# Side-chain preferences of a nanobody against microsporidian ribosomal protein L27

The target was the 60S ribosomal protein L27 from Microsporidia, or possibly one domain of it.

Target sequence: MLFEENTIVVVLKGRFAGKKGIVVSVSEDKNRYTVIGIEKMPKPVKEDMNEKLKQKFLKMKTFIKTYNGGHILATRFKSDIKLSGIDFAKLTSAEERKKVSELVKNTFDNAIKQKKSPWLFSKLKI

Starting nanobody, numbered sequentially like the target: QVQLQESGGGLVQAGGSLRLSCAASGNDFSSDQYGWYRQAPGKEREFVAAIDWSGKPYYADSVKGRFTISRDNAKNTVYLQMNSLKPEDTAVYYCASLDDFYWGQGTQVTVSS

The predicted pose of the binder on its target:
């Protein structure tokens, strides 16, 4: 079983190809998978940056996208990050998507601080 | 602990070919999944190709038809055959263990026009 909810995946096609994500919803026919993930990690800041530039560098970009199962690759890892009370399969309005996107961003910001799901936030190591 | 070592990079003329290798150690190679990513100067690292434990390959649209990923479980090695190379393929190429999230040091590929 490769694509249960909370499965950590690598996106294989589209705008976010190569990015990492978490499956948060699976359709009843098991063909569509809603994934949340990180489009762009925060950049390191330098002490000589003004406050406006620091805030821009610290900004993380996330994504929410639905994929066919052939467009994602499951890893063996499951997420310990939870997003309760959201039906990701039924996000249809732009207003609701914006609210959910902000919640996802805040959740990921907190997960970085708590060092949860290190695969999602890891940098290349030697 | 997984260790990944890329090799096979170099300088090549546009239209040419290179074969990259990634030797893996420190894990059960046959149960892991591997990928190739690349990073050009001033750009973010991007996905190139992946291969699952059964040998099924996956490709970014920009390389499909030109690049082939493969694995040899007897040698604990993943390959990236790169044909019809273009200057925009110039990058450092990284091998990655997708289940253990370890990365190699990278190998430089430079494609001149």
């Amino acid at each position: 079983m490769l694509f249960e909810e909370n499965t950590i995946v690598v996106v294989l096609k589209g705008r976010f190809a190569g990015k990492k994500g978490i499956v948060v919803s699976v359709s009843e026919d098991k063909n569509r998978y809603t994934v949340i993930g990180i489009e762009k990690m925060p950049k390191p800041v330098k002490e000589d940056m003004n406050e406006k530039l620091k805030q821009k560098f610290l900004k993380m970009k996330t994504f929410i996208k639905t994929y066919n199962g052939g467009h994602i690759l499951a890893t063996r890892f499951k997420s310990d990050i939870k997003l309760s009370g959201i039906d990701f399969a039924k996000l249809t309005s732009a207003e609701e998507r914006k609210k959910v996107s902000e919640l996802v961003k805040n959740t990921f910001d907190n997960a970085i601080k708590q060092k949860k799901s290190p695969w999602l936030f890891s940098k290349l190591k030697i | 602990q997984v260790q990944l070592q890329e090799s096979g990079g170099g300088l090549v003329q546009a239209g040419g070919s290179l074969r990259l290798s990634c030797a893996a150690s420190g894990n059960d190679f046959s149960s892991d999944q591997y990928g190739w990513y690349r990073q050009a100067p001033g750009k973010e690292r991007e996905f190139v190709a992946a291969i699952d434990w059964s040998g099924k390959p996956y490709y970014a649209d920009s390389v499909k038809g030109r690049f082939t990923i493969s694995r040899d479980n007897a040698k604990n090695t993943v390959y990236l055959q790169m044909n019809s190379l273009k200057p925009e393929d110039t990058a450092v190429y990284y091998c990655a263990s997708l289940d253990d999230f370890y990365w190699g040091q990278g190998t430089q590929v430079t494609v001149s026009s």

All structures and binding outcomes described here were computed, not measured.

## The CDR loops

Round 1 tested Q33S+Y58F+D99I+F101G. In the binder, Q33 (CDR1) had touched target L73 and hydrogen-bonded to the A74 backbone, and Y58 (CDR2) had rested on target L12 and L73. In CDR3, D99 had met target R76, and F101 target K20, T75 and W119. With these substitutions, predicted affinity fell, so the starting design remained the baseline, the best design so far. No reliable binding geometry emerged. Losing the ring at 101 may have mattered, but its effect could not be separated from the others.

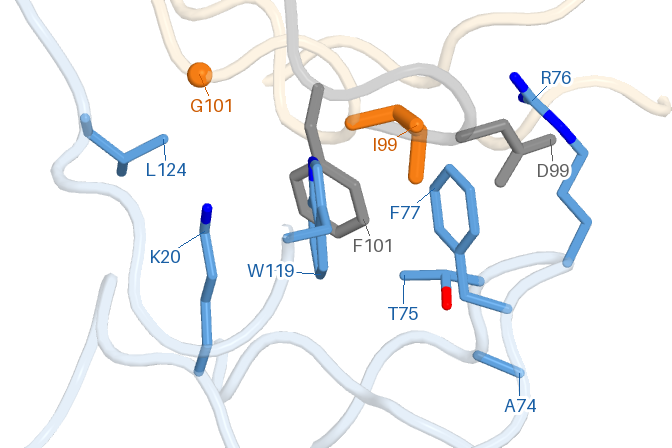
D99I and F101G near target K20, R76 and W119, with old side chains in gray, new ones in orange and target residues in blue. In every panel, a dashed line is a polar contact in that particular model; the text follows the consensus of the predictions, so the two can differ.

Round 2, Y58I+F101L, replaced the aromatic rings lying on target L12 and L73 and on target K20, T75 and W119. Versus the baseline, this variant was probably the weaker binder, and it was dropped. Its placement was uncertain, although both positions stayed hydrophobic.

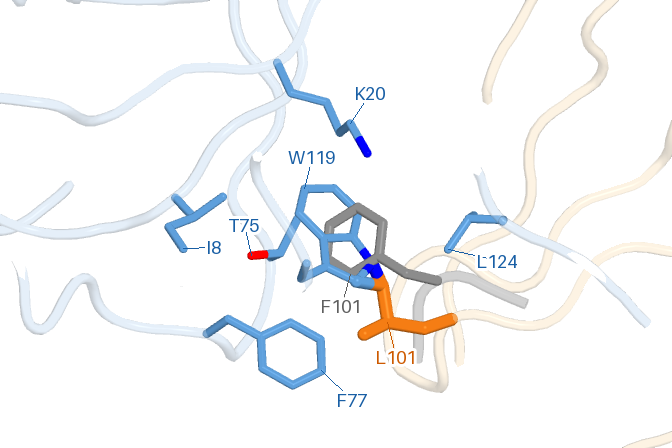
F101L beside target K20, T75 and W119.

## CDR3 at target V10 and R76

Round 3 made L98I in CDR3, where the leucine had only grazed target L73 and T75. Predicted target engagement was comparable to the baseline, and the leucine stayed. The isoleucine reached target V10, and binder framework residue Y37 gained a hydrogen bond to the target G18 backbone, apparently with little net benefit.

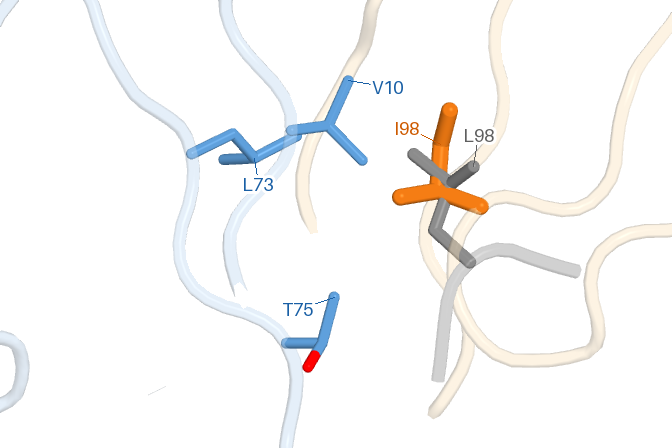
L98I with target V10, L73 and T75.

Round 4 changed the same loosely engaged leucine by L98F. The target was predicted to be held more tightly, and this variant became the baseline. The ring lay against target V10 and L73, both strand residues. Binder Y37 again bonded to target G18, and the backbone of binder D99 gained a hydrogen bond to target R76. The larger side chain probably covered this hydrophobic patch more fully in that loop context.

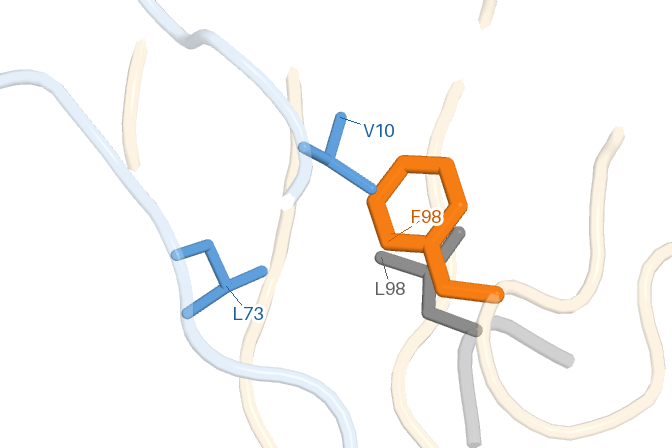
L98F with target V10 and L73.

Round 5 made D100Q, removing the CDR3 carboxylate that had formed a salt bridge with target R76. The variant was predicted to perform like the baseline and was not kept. The glutamine scarcely reached the arginine, and binder D99 lost its hydrogen bond to the R76 backbone. The salt bridge therefore seemed dispensable, perhaps because water competes well for such charges.

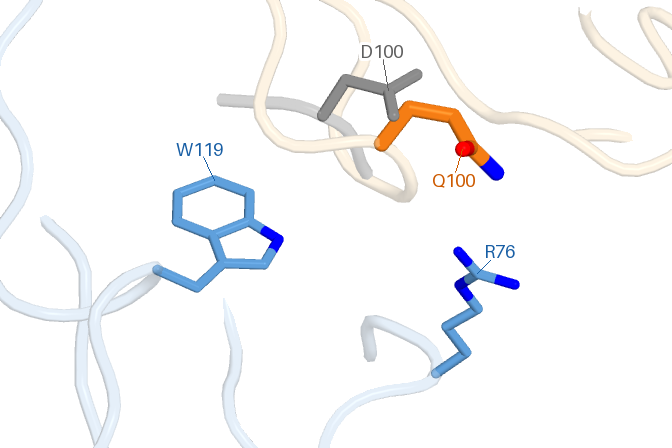
D100Q near target R76 and W119.

Round 6 combined Q33S+Y58K+D99E+D100Q. The old residues had engaged target L73 and A74 (Q33), L12 and L73 (Y58), and R76 (both aspartates). The predicted verdict was a severely impaired binder, which was discarded. It could not be placed with confidence. Since D100Q alone had been neutral, suspicion fell on the other substitutions, including a lysine introduced beside the target's leucines.

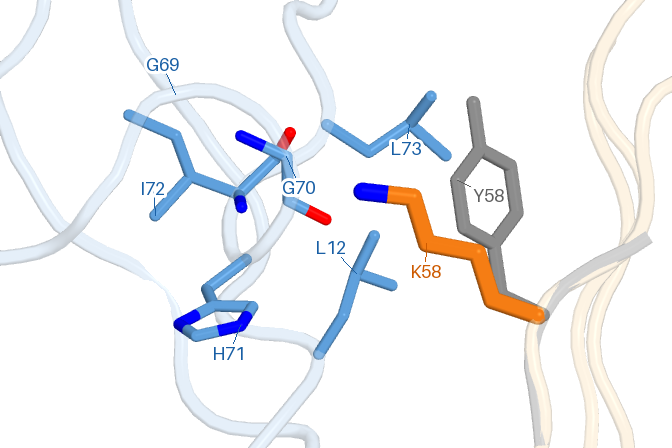
Y58K near target L12, G70 and L73, with the variant overlaid on the earlier pose.

Round 7 rewrote CDR3 with F98V+D99G+D100T+F101Y. F98 had covered target V10 and L73, the aspartates had held target R76, and F101 now lay on target K20, F77 and W119. Computed affinity fell sharply, and the baseline stood. No dependable complex was obtained. Less bulk at 98 and a flexible glycine at 99 could both have loosened the loop.

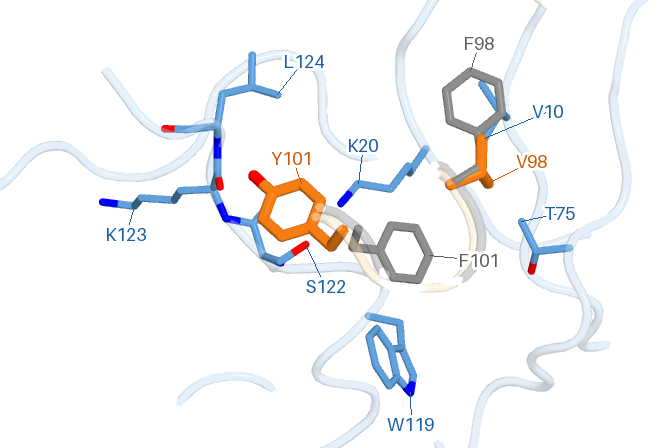
F101Y and F98V near target V10, K20 and W119, superposed on the earlier pose.

## CDR2 and the target leucines

Round 8 tested Q33W+Y58N+D99S+F101V, altering the residues facing target L73 and A74, L12 and L73, R76, and the K20, F77 and W119 cluster, respectively. The variant was probably a much weaker binder than the baseline and was set aside. Its orientation was unresolved, so crowding at 33 could not be distinguished from lost packing at 58 and 101.

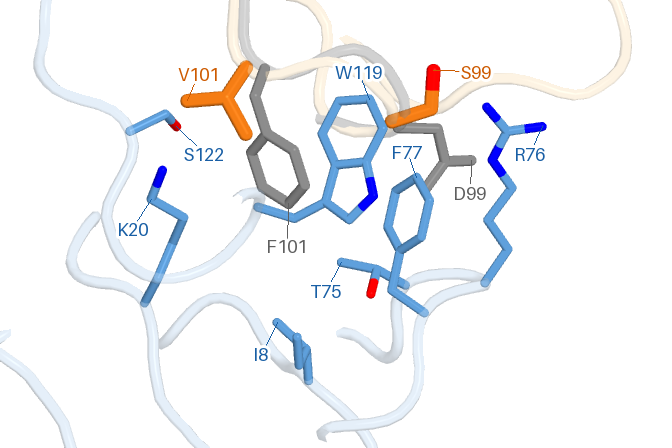
F101V and D99S near target K20, R76 and F77, overlaid on the earlier pose.

Round 9 made Y58D alone, replacing the ring that had rested on target L12 and L73. Predicted engagement was greatly reduced, and the tyrosine was retained. The variant had no well-defined pose, but here the loss belonged to one substitution. A short, charged side chain was presumably unable to cover the leucines and costly to bury beside them.

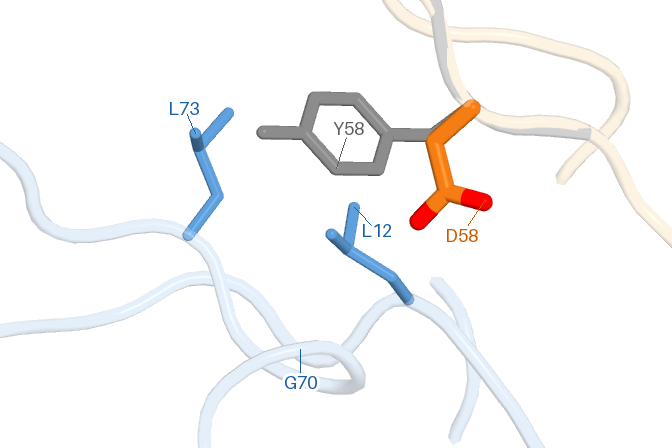
Y58D near target L12, G70 and L73, superposed on the earlier pose.

Round 10, Y58Q+F101G, removed that same ring along with the one on target K20, F77 and W119. The target was expected to be held far more weakly, and neither substitution was adopted. The binder found no convincing placement, plausibly because both positions had given up nonpolar surface.

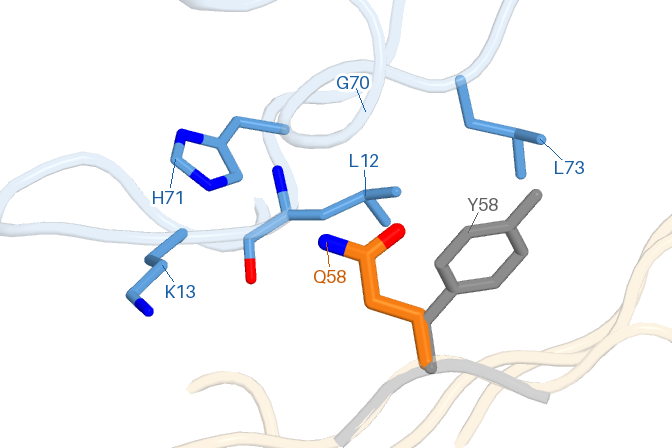
Y58Q near target L12, K13 and L73, overlaid on the earlier pose.

Round 11 paired Q33T+Y58M, changing residues that had both touched target L73, with Q33 also bonding to target A74 and Y58 reaching target L12. The variant was predicted to underperform the baseline by a wide margin and was dropped. Its binding mode was undetermined. Flexible methionine may have been a poor replacement for a flat ring, although the threonine could also have been responsible.

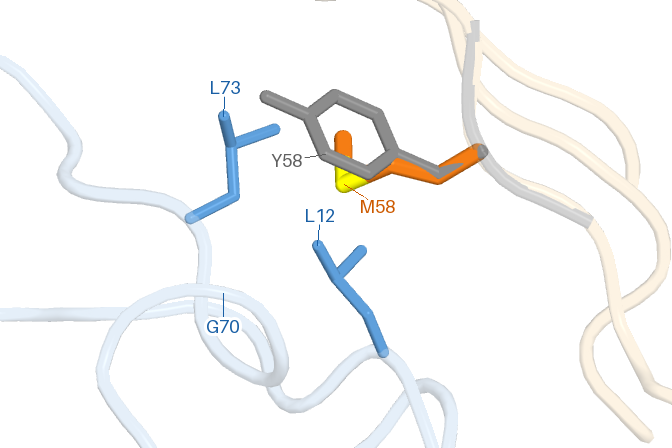
Y58M near target L12, G70 and L73, superposed on the earlier pose.

## CDR1 and CDR3 along target residues 73 to 77

Round 12 tested Q33S+S54D+D99I+F101L. S54, in CDR2, had made no persistent contact, whereas Q33 had engaged target L73 and A74, D99 target R76, and F101 target K20, F77 and W119. The modelled verdict was an impaired binder, leaving the baseline unchanged. No trustworthy pose was available to explain the loss, which occurred even with binder Y58 intact.

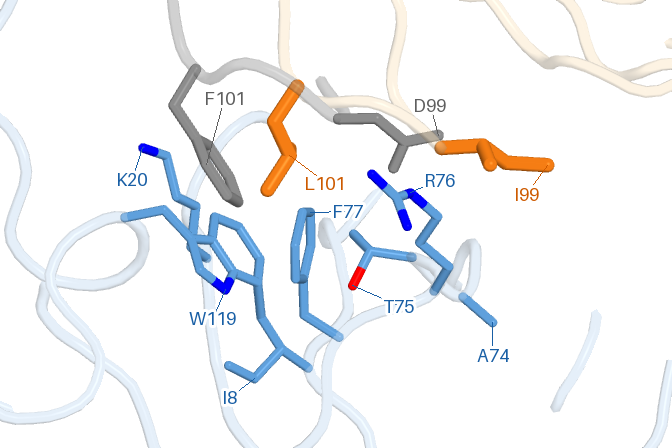
F101L and D99I near target K20, R76 and F77.

Round 13 made Q33R+D99W, enlarging the residues that had hydrogen-bonded to the backbone at target A74 and R76. Predicted affinity fell steeply, and both were rejected. The complex was poorly defined. The side chains may have been too large, or the new arginine may have been repelled by this basic target.

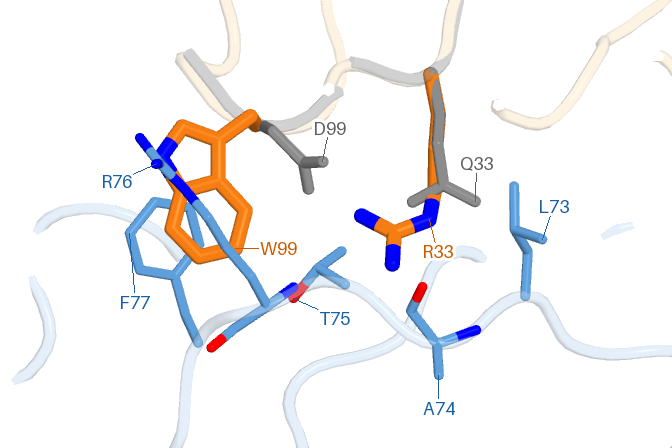
D99W and Q33R near target L73, A74 and R76, overlaid on the earlier pose.

Round 14 combined Q33N+D52T+D99Y+F101M. Q33 had engaged target L73 and A74, and D52, in CDR2, had just brushed L73. D99 had bonded to target R76, and F101 had lain on target K20, F77 and W119. This variant was probably the stronger binder, and it became the baseline with all four substitutions.

Binder N33 kept the contact with target L73 but not the bond to A74, while T52 remained marginal. Y99 lay along target T75 and R76, with a hydrogen bond between its backbone and that of R76, and M101 added target T75 to the old ring's partners. Binder Y58 gained a hydrogen bond to the target G70 backbone. Meanwhile, binder F47 left target L12, and salt bridges from binder E44 and D61 to target K40 and K13 disappeared. Better packing around target T75 may have outweighed these losses, though no substitution could be credited individually.

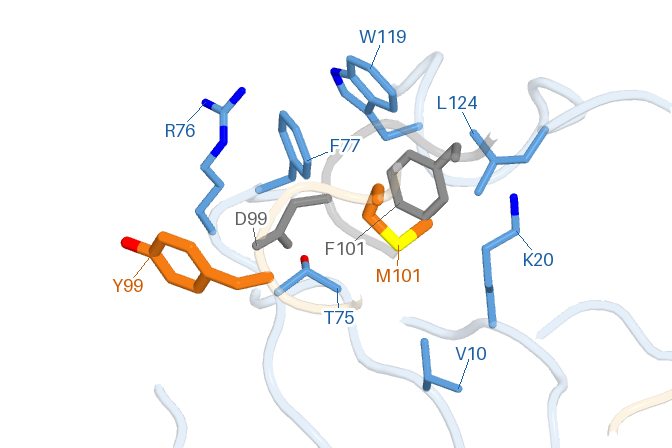
F101M and D99Y with target K20, T75, R76 and F77.

## CDR3 between target V10 and the C-terminal segment

Round 15 tested F98L+M101L. F98 had covered target V10 and L73, and M101 had touched target K20, T75, F77 and W119. Predicted engagement was greatly improved, and both leucines entered the baseline. Binder L98 rested on target V10, while L101 kept target K20, T75 and F77 and exchanged W119 for the helical residue K123. In the binder framework, Y37 gained target I126 and W103 lost target L124.

Leucine at 101 may have fitted snugly among the target's F77 ring and the aliphatic stems of its lysines. Yet leucine had appeared there in the weaker predicted binders of rounds 2 and 12, and round 4 had favored phenylalanine at 98. The benefit thus probably depended on the surrounding residues.

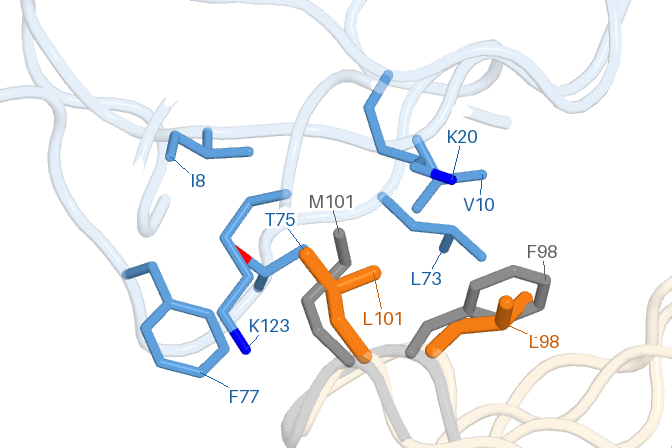
M101L and F98L with target V10, K20, F77 and K123.

Round 16 made L98I+Y99E, changing the leucine on target V10 and the tyrosine along target T75 and R76. The target was predicted to be held much more weakly, so the baseline was kept. No credible pose resulted. Because L98I had been neutral in an earlier background, the glutamate was the likelier cause, suggesting that a charge near target R76 could not replace the ring's packing.

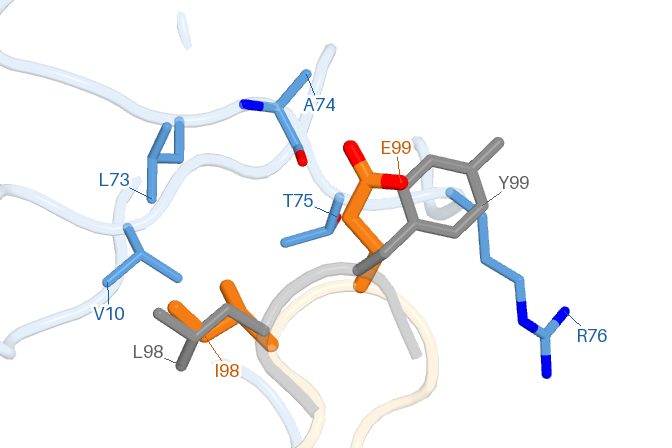
Y99E and L98I near target V10, T75 and R76, superposed on the earlier pose.

Round 17 combined Y58L+L98A+Y99E+L101F. Y58 had touched target L12 and K13 and bonded to G70. L98 had met target V10, Y99 target T75 and R76, and L101 target K20, T75, F77 and K123. In the prediction, the variant fell far short of the baseline and was discarded. Its geometry was unreliable, and too many contacts had been disturbed to identify a cause.

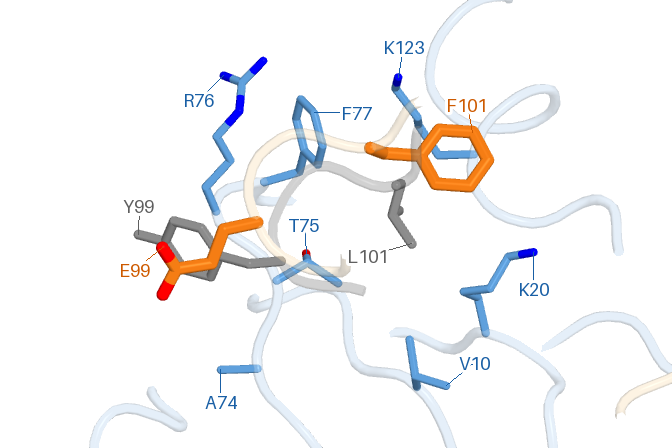
L101F and Y99E near target K20, R76 and F77, overlaid on the earlier pose.

Round 18 tested N33I+L98T+Y99W+D100W, replacing the residues on target L73, on V10, along T75 and R76, and in the R76 salt bridge, respectively. The computed verdict was a heavily impaired binder, and nothing was carried forward. The variant did not settle into a clear position, possibly because adjacent tryptophans overfilled the site.

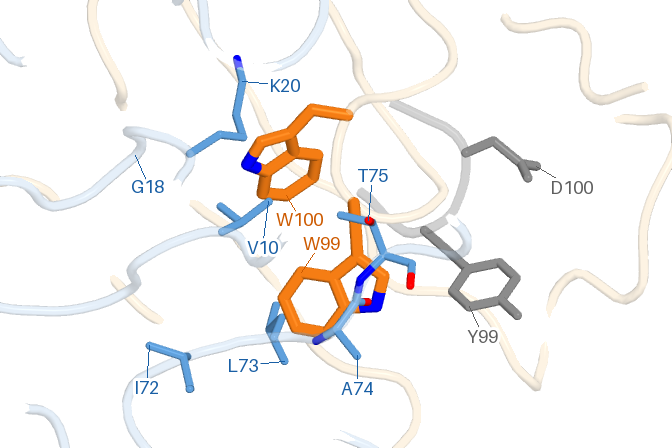
Y99W and D100W near target K20, L73 and T75, superposed on the earlier pose.

Round 19 made L98I+L101F, exchanging the leucines on target V10 and on target K20, T75, F77 and K123. Predicted affinity fell markedly, and both leucines were retained. Binder I98 touched target V10 and L73. F101 kept target K20 and F77 but traded T75 and K123 for W119 and L124, while binder Y37 lost target I126. The bulkier ring may have shifted the fit against the target's C-terminal segment, although the isoleucine could have contributed.

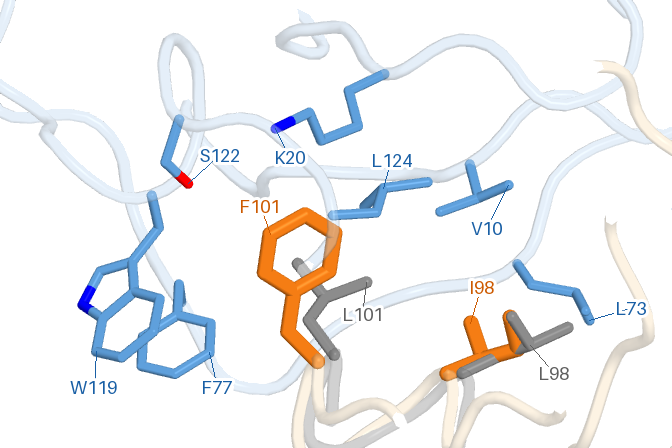
L101F and L98I with target V10, K20, F77 and W119.

## The interface as a whole

The best design was that of round 15, which differed from the start by Q33N+D52T+D99Y+F101L. It had a confidently modelled interface and was predicted to bind far better than the starting nanobody.

Its sequence: QVQLQESGGGLVQAGGSLRLSCAASGNDFSSDNYGWYRQAPGKEREFVAAITWSGKPYYADSVKGRFTISRDNAKNTVYLQMNSLKPEDTAVYYCASLYDLYWGQGTQVTVSS

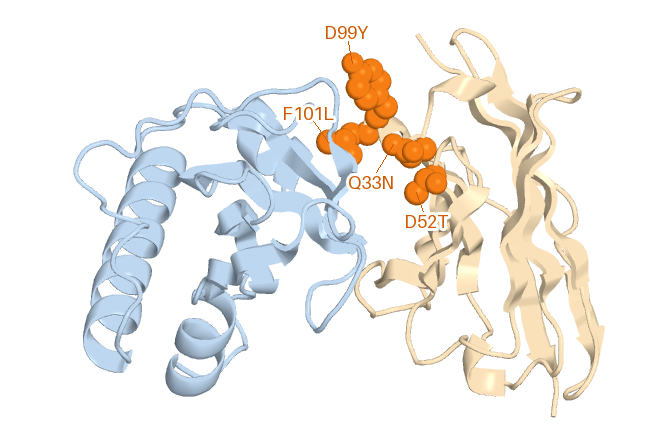
The final complex, with the target in pale blue, the binder in pale orange and side chains that differ from the start as orange spheres.

The predictions favored a binder that packed closely and hydrogen-bonded to the target's backbone. In CDR3, they favored leucine at 98 on target V10, tyrosine at 99 along target T75 and R76, and leucine at 101 among target K20, T75, F77 and K123, best regarded as a set. Binder D100 paired with target R76, though glutamine had served equally well in an earlier background. Outside CDR3, the preferred design had tyrosine at 58 for target L12, K13 and G70, and asparagine at 33 beside target L73. Framework residues Y37 and F47, which were never varied, covered target G18 and reached I126 and A17, respectively.

The predictions argued most clearly against aspartate at 58, and every variant lacking that tyrosine fared worse. With less certainty, because these substitutions came in combinations, they also disfavored glutamate or tryptophan at 99, small residues at 98 or 101, bulky residues at 33, and a return to phenylalanine at 101 once the leucine pair was in place.